Our target is an NlpC/P60 domain-containing protein from Bacteroides.

Target sequence: MQDTGIITFSVCNVHQAEDSSSEMLTQGLLGMKAIILERRKWIKIKLENDENEGWVHPRAIASLASDEQWTNSSKIIITAHYGFSYTQPDIYSQCVSDLVSGNRLRLLKETDAFYKVEYPDKRQAYVPIAISQKEDEWKKQNQLDAPHILATAHSLMGIPYIWGGTSAKGMDCSGFVRLCFLLNGGLIPRDSYQQAQLGKRLEVKEDLSNLRPGDLLFFGIHVPENPISGVRHIGIHIANGQYIHSQGYIHINSLRKNDQDYDEENTKRFLFAQRYFV

Starting minibinder: MTEKQREILEKAKKYLEEKGFKDAAKTVKEILEEENGSERMKATEDVLVFSNPEGYRFAVPLENLQ

Modelled complex:
Amino acid sequence: MQDTGIITFSVCNVHQAEDSSSEMLTQGLLGMKAIILERRKWIKIKLENDENEGWVHPRAIASLASDEQWTNSSKIIITAHYGFSYTQPDIYSQCVSDLVSGNRLRLLKETDAFYKVEYPDKRQAYVPIAISQKEDEWKKQNQLDAPHILATAHSLMGIPYIWGGTSAKGMDCSGFVRLCFLLNGGLIPRDSYQQAQLGKRLEVKEDLSNLRPGDLLFFGIHVPENPISGVRHIGIHIANGQYIHSQGYIHINSLRKNDQDYDEENTKRFLFAQRYFV
Amino acid sequence: MTEKQREILEKAKKYLEEKGFKDAAKTVKEILEEENGSERMKATEDVLVFSNPEGYRFAVPLENLQ
Repeated sequence: MQDTGIITFSVCNVHQAEDSSSEMLTQGLLGMKAIILERRKWIKIKLENDENEGWVHPRAIASLASDEQWTNSSKIIITAHYGFSYTQPDIYSQCVSDLVSGNRLRLLKETDAFYKVEYPDKRQAYVPIAISQKEDEWKKQNQLDAPHILATAHSLMGIPYIWGGTSAKGMDCSGFVRLCFLLNGGLIPRDSYQQAQLGKRLEVKEDLSNLRPGDLLFFGIHVPENPISGVRHIGIHIANGQYIHSQGYIHINSLRKNDQDYDEENTKRFLFAQRYFV
Repeated sequence: MTEKQREILEKAKKYLEEKGFKDAAKTVKEILEEENGSERMKATEDVLVFSNPEGYRFAVPLENLQ
């Protein structure tokens, strides 16, 4: 049986080495499962549904208890970009921790304005209902399609680019796309070259007329013998050649020369598009 | 589960394994082994959508499974 843990930090950095200055490969969110690969001063993990392996702070992950499994418990999910958990059902009480969208906590009790919750490491706290939703209800209501992916993308406008980032606190190009999918109940691989391997390749017409909202646009270096190996950047097509992406910060650019938001350098580097949904 | 649904899932599992998406492939394997696995998948004419135990969905275009 594999050694399994659950992320306990709102946002858990996963590094290439046991050193916070080493490359950040990806991030885990509170409530995500991980396989524990090695235990030193830091812990080497693989997050479920993320092919990266890396090192995390030892307090960022909790082993599953011998009682009921985390997966089977009733949970809440954080739906606001940012928020906090508290020691009492009172926003003026001491904070237990920060929270970001996509965080999940075990639901213990519902009160008028707060959920009483439990962390994977058994800490208890209160979370405002206004920033969250019962996970069962969220699962029934979420819709994984282009309009909802793009609505989430637009809600993240302006957030800074962070290499390896996969949260509302900062995202890289593929982490942005992944978060948009996660917040709508979908999964897409973590890195852009992997995202380029799933989905239907499009022969993008020169007038861009066959692009649809939600198509994933890939940019980078032409590598004839292995085109996917040249992928360096990704964005989400909105309409008429406009796309939203994390490059420096989350913003909108265009592939069309006459548009105000035209980006000549990205357009020269445009490789192909992939259609994930219809 | 119909025979066509099983065939699509078997192709998807192989494709995901070949591409190195181990967790997605494991989810397909679980669906194939479950008595009610058809409740965790939907195949349209364009895409196979399937869900993991936590309710998150993967989508694989059927064209990729040819």

Every structure and binding outcome described here is computed rather than measured.

We begin with F21L, in a loop of the binder, and predicted affinity stays about level. Phe21 rests against the target's Pro189, Gln194 and Leu198, and leucine reaches the same residues. This patch, it seems, accepts a hydrophobic side chain with or without a ring. The starting design remains the current lead.

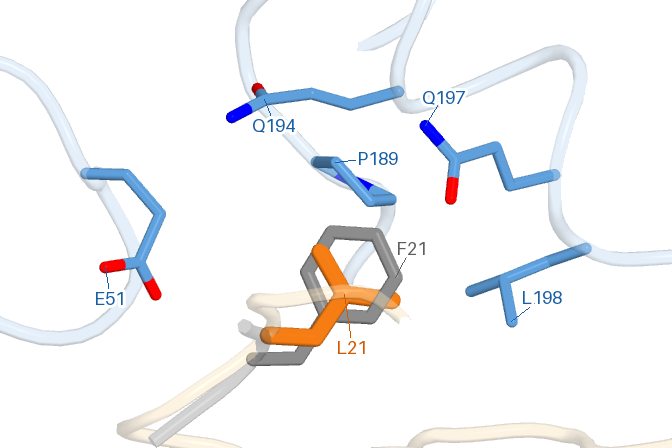
F21L near the target's Pro189, Gln194 and Leu198, with the old side chain in gray, the new one in orange and target residues in blue. Here and below, any dashes link polar atoms that lie close in one sampled model; the text counts only contacts that most of the models share.

Y56I, on the binder's third strand, is predicted to impair binding severely. Tyr56 lies against Trp138, Leu182, Gly185 and Leu187 of the target, whereas the mutant cannot be placed with confidence. Isoleucine is hydrophobic too, but its short, branched shape probably cannot cover the surface that a flat ring does. We keep tyrosine.

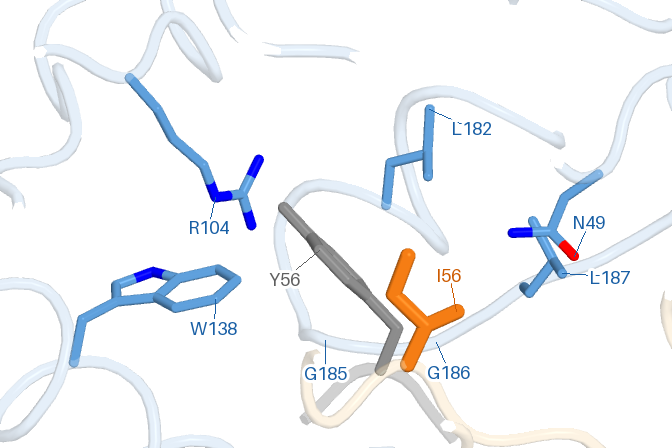
Y56I among the target's Trp138, Leu182, Gly185 and Leu187.

One residue along, we have R57I, and predicted affinity falls steeply. The binder's Arg57 leans on the target's Leu144 and hydrogen-bonds to its Asn142 and to the backbone of Asn184 and Gly185. Its own main chain pairs with target Gly185 and Leu187. With isoleucine, no reliable complex emerges, plausibly because the side chain has neither the reach nor the hydrogen-bond donors. Arginine stays.

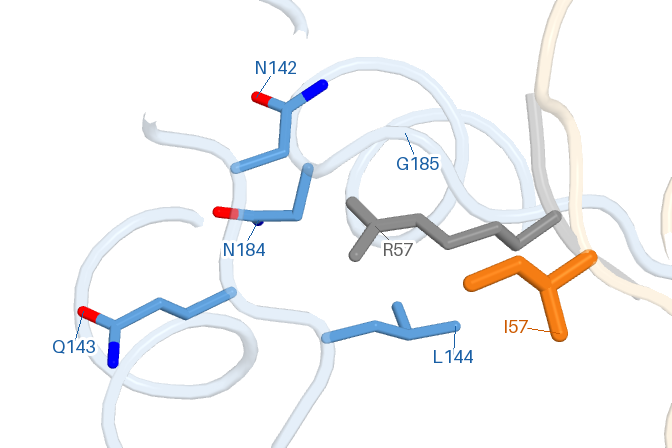
R57I beside the target's Asn142, Leu144, Asn184 and Gly185.

Back in the binder's loop, F21R is predicted to be highly damaging. Phenylalanine covers the target's Pro189 and Leu198, but the arginine mutant has no convincing docked arrangement. Since leucine is tolerated here, the likely trouble is the cost of pressing a charge against a largely nonpolar patch. The current lead is unchanged.

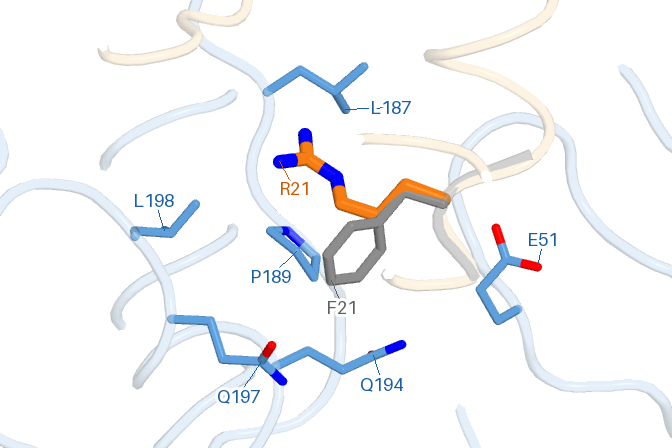
F21R with the target's Pro189, Gln194 and Leu198.

Now take A59I, on the third strand, which is predicted to boost binding greatly. Ala59 only grazes the target's Tyr276, while isoleucine settles against its Leu144 and Phe277. The larger side chain presumably buries hydrophobic surface that a methyl group leaves uncovered. This mutant becomes the current lead.

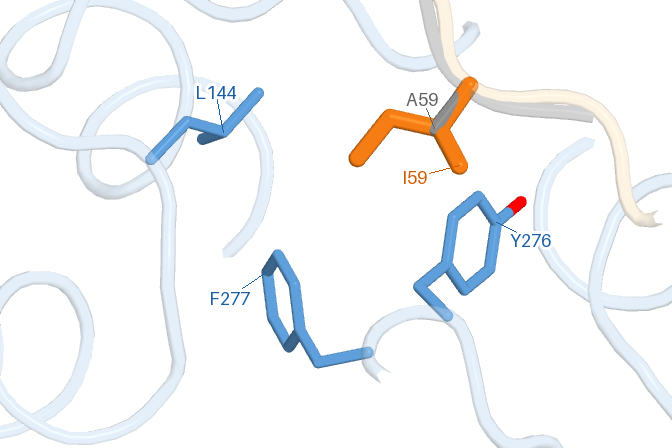
A59I beside the target's Leu144, Tyr276 and Phe277.

Y15L, in the binder's first helix, is predicted to be tolerated. Tyr15 hydrogen-bonds to the backbone of the target's Gln197 and rests on its Leu198. Leucine gives up that bond and scarcely reaches Leu198, and some contacts elsewhere disappear too. Apparently none of these bears much load. With nothing gained, we retain tyrosine.

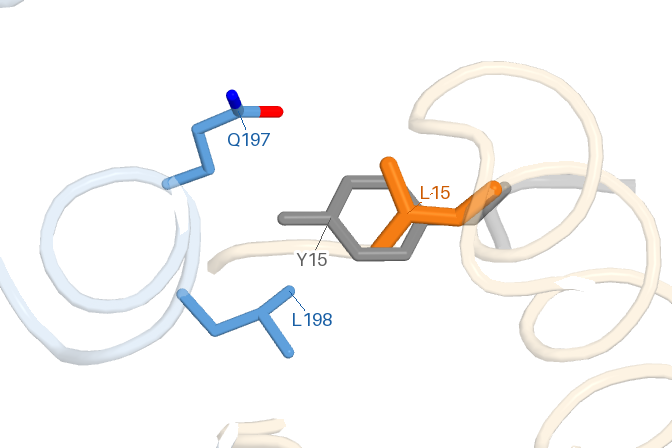
Y15L next to the target's Gln197 and Leu198.

With R57A, on the third strand, the modelled interface deteriorates sharply. Alanine preserves the main-chain pairing with the target's Gly185 and Leu187, but loses arginine's side-chain hydrogen bonds and its contact with target Leu144. The binder's Tyr56 also parts from the target's Trp138, and new contacts elsewhere do not compensate. Taken with R57I, this suggests that backbone pairing needs the support of arginine's long, polar side chain, so Arg57 remains.

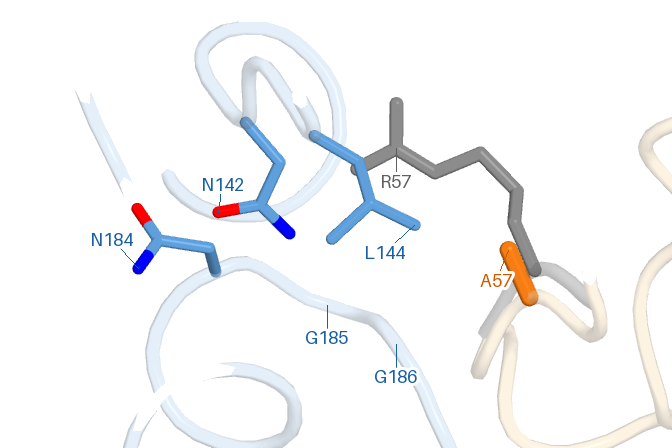
R57A with the target's Asn142, Leu144, Asn184 and Gly185.

Y15F, back in the first helix, leaves predicted binding essentially unchanged. The ring still lies on the target's Leu198, but without a hydroxyl it cannot bond to the backbone of target Gln197. Both swaps at this position imply that the bond is dispensable. The current lead stands.

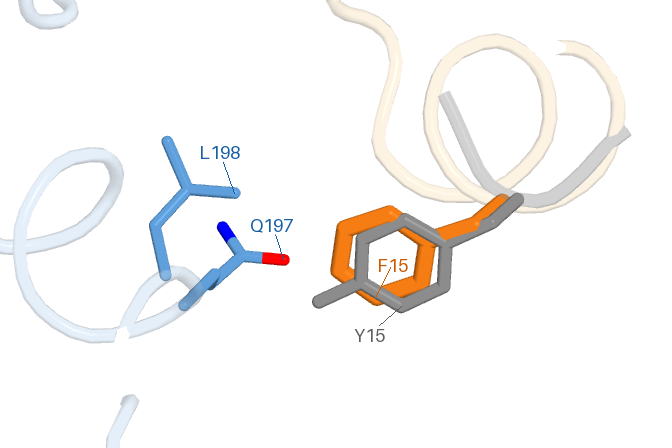
Y15F next to the target's Gln197 and Leu198.

Next is D46I, in a binder loop, and it is predicted to diminish binding drastically. Asp46 sits against the target's Val278, and the mutant yields no trustworthy placement. You might expect isoleucine to suit a valine neighbor, so that contact does not explain the loss. Perhaps the loop needs aspartate's shape or charge. We discard the swap.

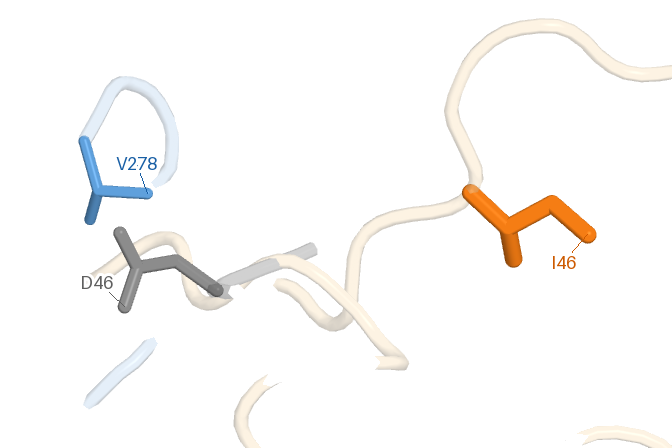
The D46I mutant laid onto the earlier design's pose, beside the target's Val278.

With Y56W, on the third strand, predicted affinity falls. Tryptophan retains tyrosine's target partners, Trp138, Leu182, Gly185 and Leu187, and adds Arg104. Touching more residues need not mean fitting better, and the larger ring may sit awkwardly. The loss is milder than with isoleucine, hinting that the site prefers an aromatic ring of about tyrosine's size. Tyr56 is retained.

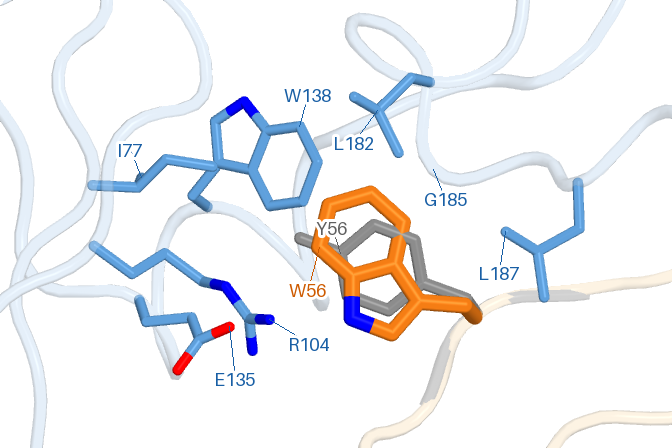
Y56W among the target's Arg104, Trp138, Leu182 and Leu187.

Further along that strand comes P61A, and the modelled interface improves. Pro61 lies against the target's Leu198, Gly199 and Lys200. Alanine still rests on the latter two and forms a main-chain hydrogen bond with Leu198. Proline has no amide hydrogen to donate, so restoring one probably lets the strand pair more fully with the target.

Other shifts may contribute: the binder's Asp46 gains a salt bridge to target Lys200, its Glu63 bonds to the backbone of target Arg201, and the backbone of its Lys22 bonds to target Glu51. The current lead now carries A59I+P61A.

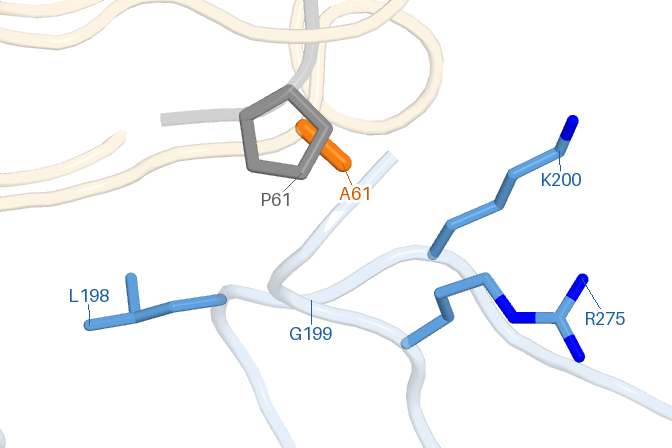
P61A alongside the target's Leu198, Gly199 and Lys200.

F58I, also on the third strand, makes little difference to predicted binding. Phe58 touches the target's Asn49 and Leu187, and isoleucine keeps only Leu187. The ring and its reach to Asn49 therefore look optional. We do not carry the swap forward.

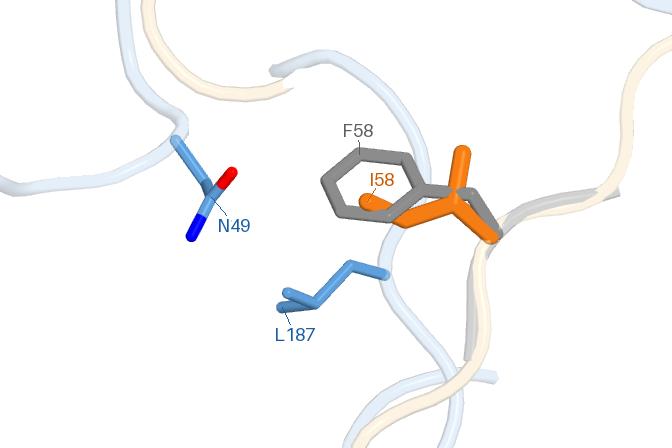
F58I with the target's Asn49 and Leu187.

At the neighboring position we have I59V, and predicted affinity holds steady. In the current lead, Ile59 meets the target's Leu144, Tyr276 and Phe277, while valine meets only Tyr276. Given the large step from alanine to isoleucine, what matters may be a branched hydrophobic group that reaches this patch, more than any particular partner. Isoleucine stays.

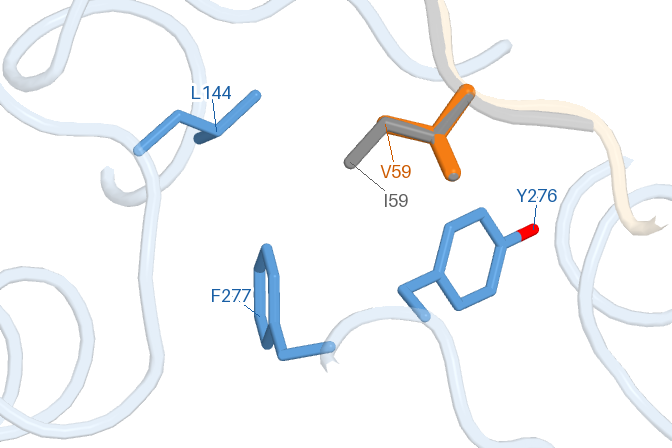
I59V beside the target's Leu144, Tyr276 and Phe277.

V60L, next along the strand, is predicted to be neutral. Val60 just brushes the target's Leu198, and the longer leucine makes fuller contact with it. That extra packing seems to be worth little, and the current lead keeps valine.

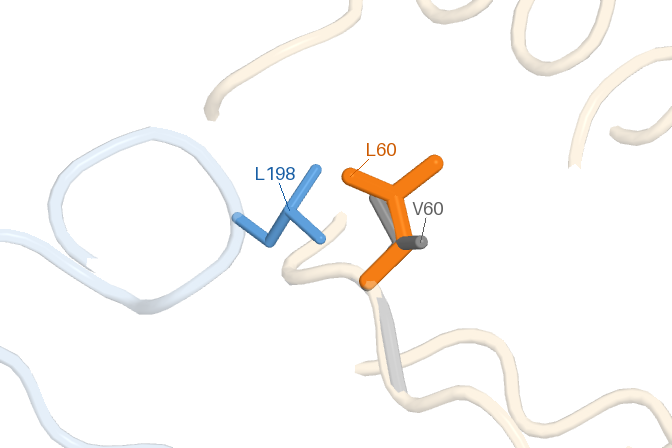
V60L near the target's Leu198.

With F58H, on the same strand, the modelled interface is about as good as before. Like isoleucine, histidine maintains the contact with the target's Leu187 and drops the one with its Asn49. Quite different side chains serve here, perhaps because each can lean on Leu187. Phenylalanine remains in place.

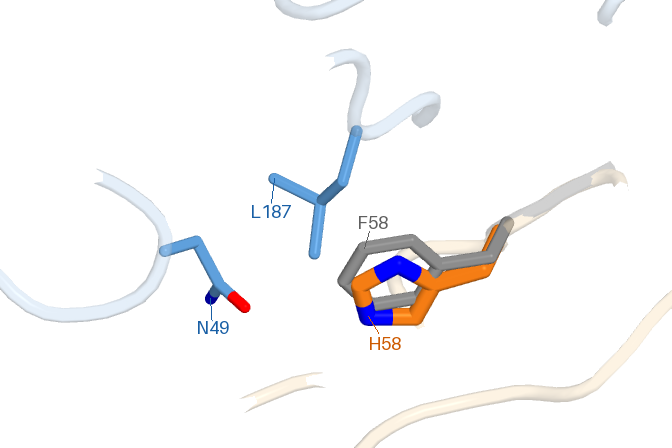
F58H with the target's Asn49 and Leu187.

E63D, in the loop after that strand, is predicted to be tolerated. Both acids lie against the target's Lys200, but the shorter aspartate loses the hydrogen bond to the backbone of its Arg201. That bond appears to add little, at least while a negative charge stays near the lysine. We stay with glutamate.

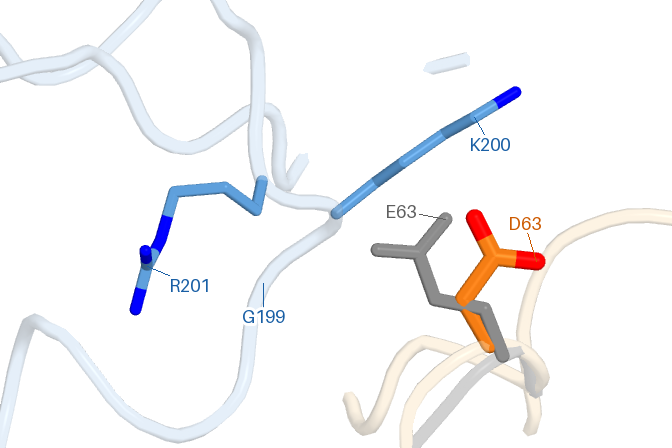
E63D near the target's Gly199, Lys200 and Arg201.

G20N, in the loop after the binder's first helix, is predicted to impair binding. Glycine and asparagine alike hardly touch the target's Glu51, so local contacts offer no explanation. Elsewhere, binder Lys22 loses its bond to target Glu51, and target Arg104 trades its salt bridge with binder Glu54 for contacts with binder Tyr56, among other shifts. Possibly glycine permits a loop shape that seats the whole binder better. The swap is left out.

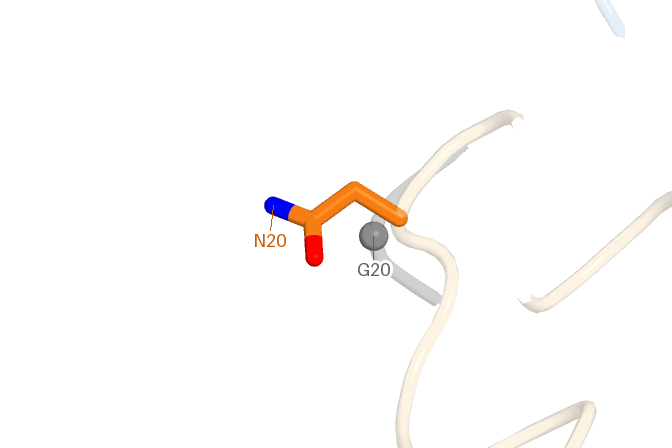
G20N, with no target residue close enough to be drawn.

The best design overall is thus A59I+P61A, with a confidently modelled interface and predicted binding far better than at the start.

Final sequence: MTEKQREILEKAKKYLEEKGFKDAAKTVKEILEEENGSERMKATEDVLVFSNPEGYRFIVALENLQ

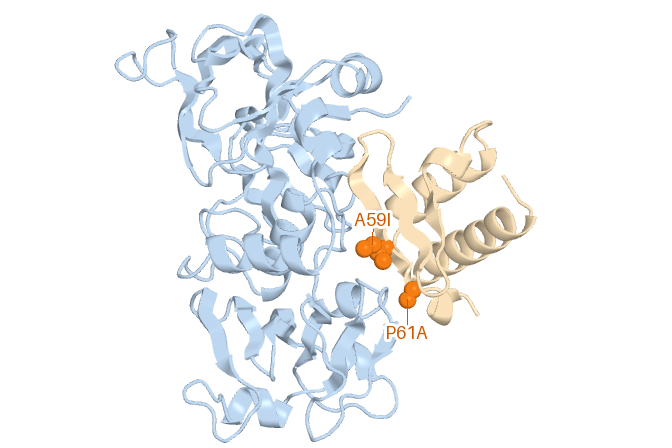
The whole final complex, with the target in pale blue, the binder in pale orange and the side chains of A59I+P61A as orange spheres.

So what does this target want from a binder? The predictions favor an interface carried by the binder's third strand, whose backbone pairs with the target's Gly185, Leu187 and Leu198. On that strand, they favor tyrosine at 56 against the surface around target Trp138, and arginine at 57 to hydrogen-bond with the target's loops. Position 59 does best with a branched hydrophobic residue, isoleucine or valine, and position 61 with alanine, whose backbone amide is free to bond. Away from the strand, they favor phenylalanine or leucine at binder position 21, aspartate at 46 and glycine at 20. Binder positions 15, 58, 60 and 63 accept the alternatives tried.

By the same predictions, the binder should avoid arginine at 21, isoleucine at 46, asparagine at 20 and proline at 61. It should also avoid isoleucine or tryptophan at 56, and any trade of Arg57 for a shorter, nonpolar side chain.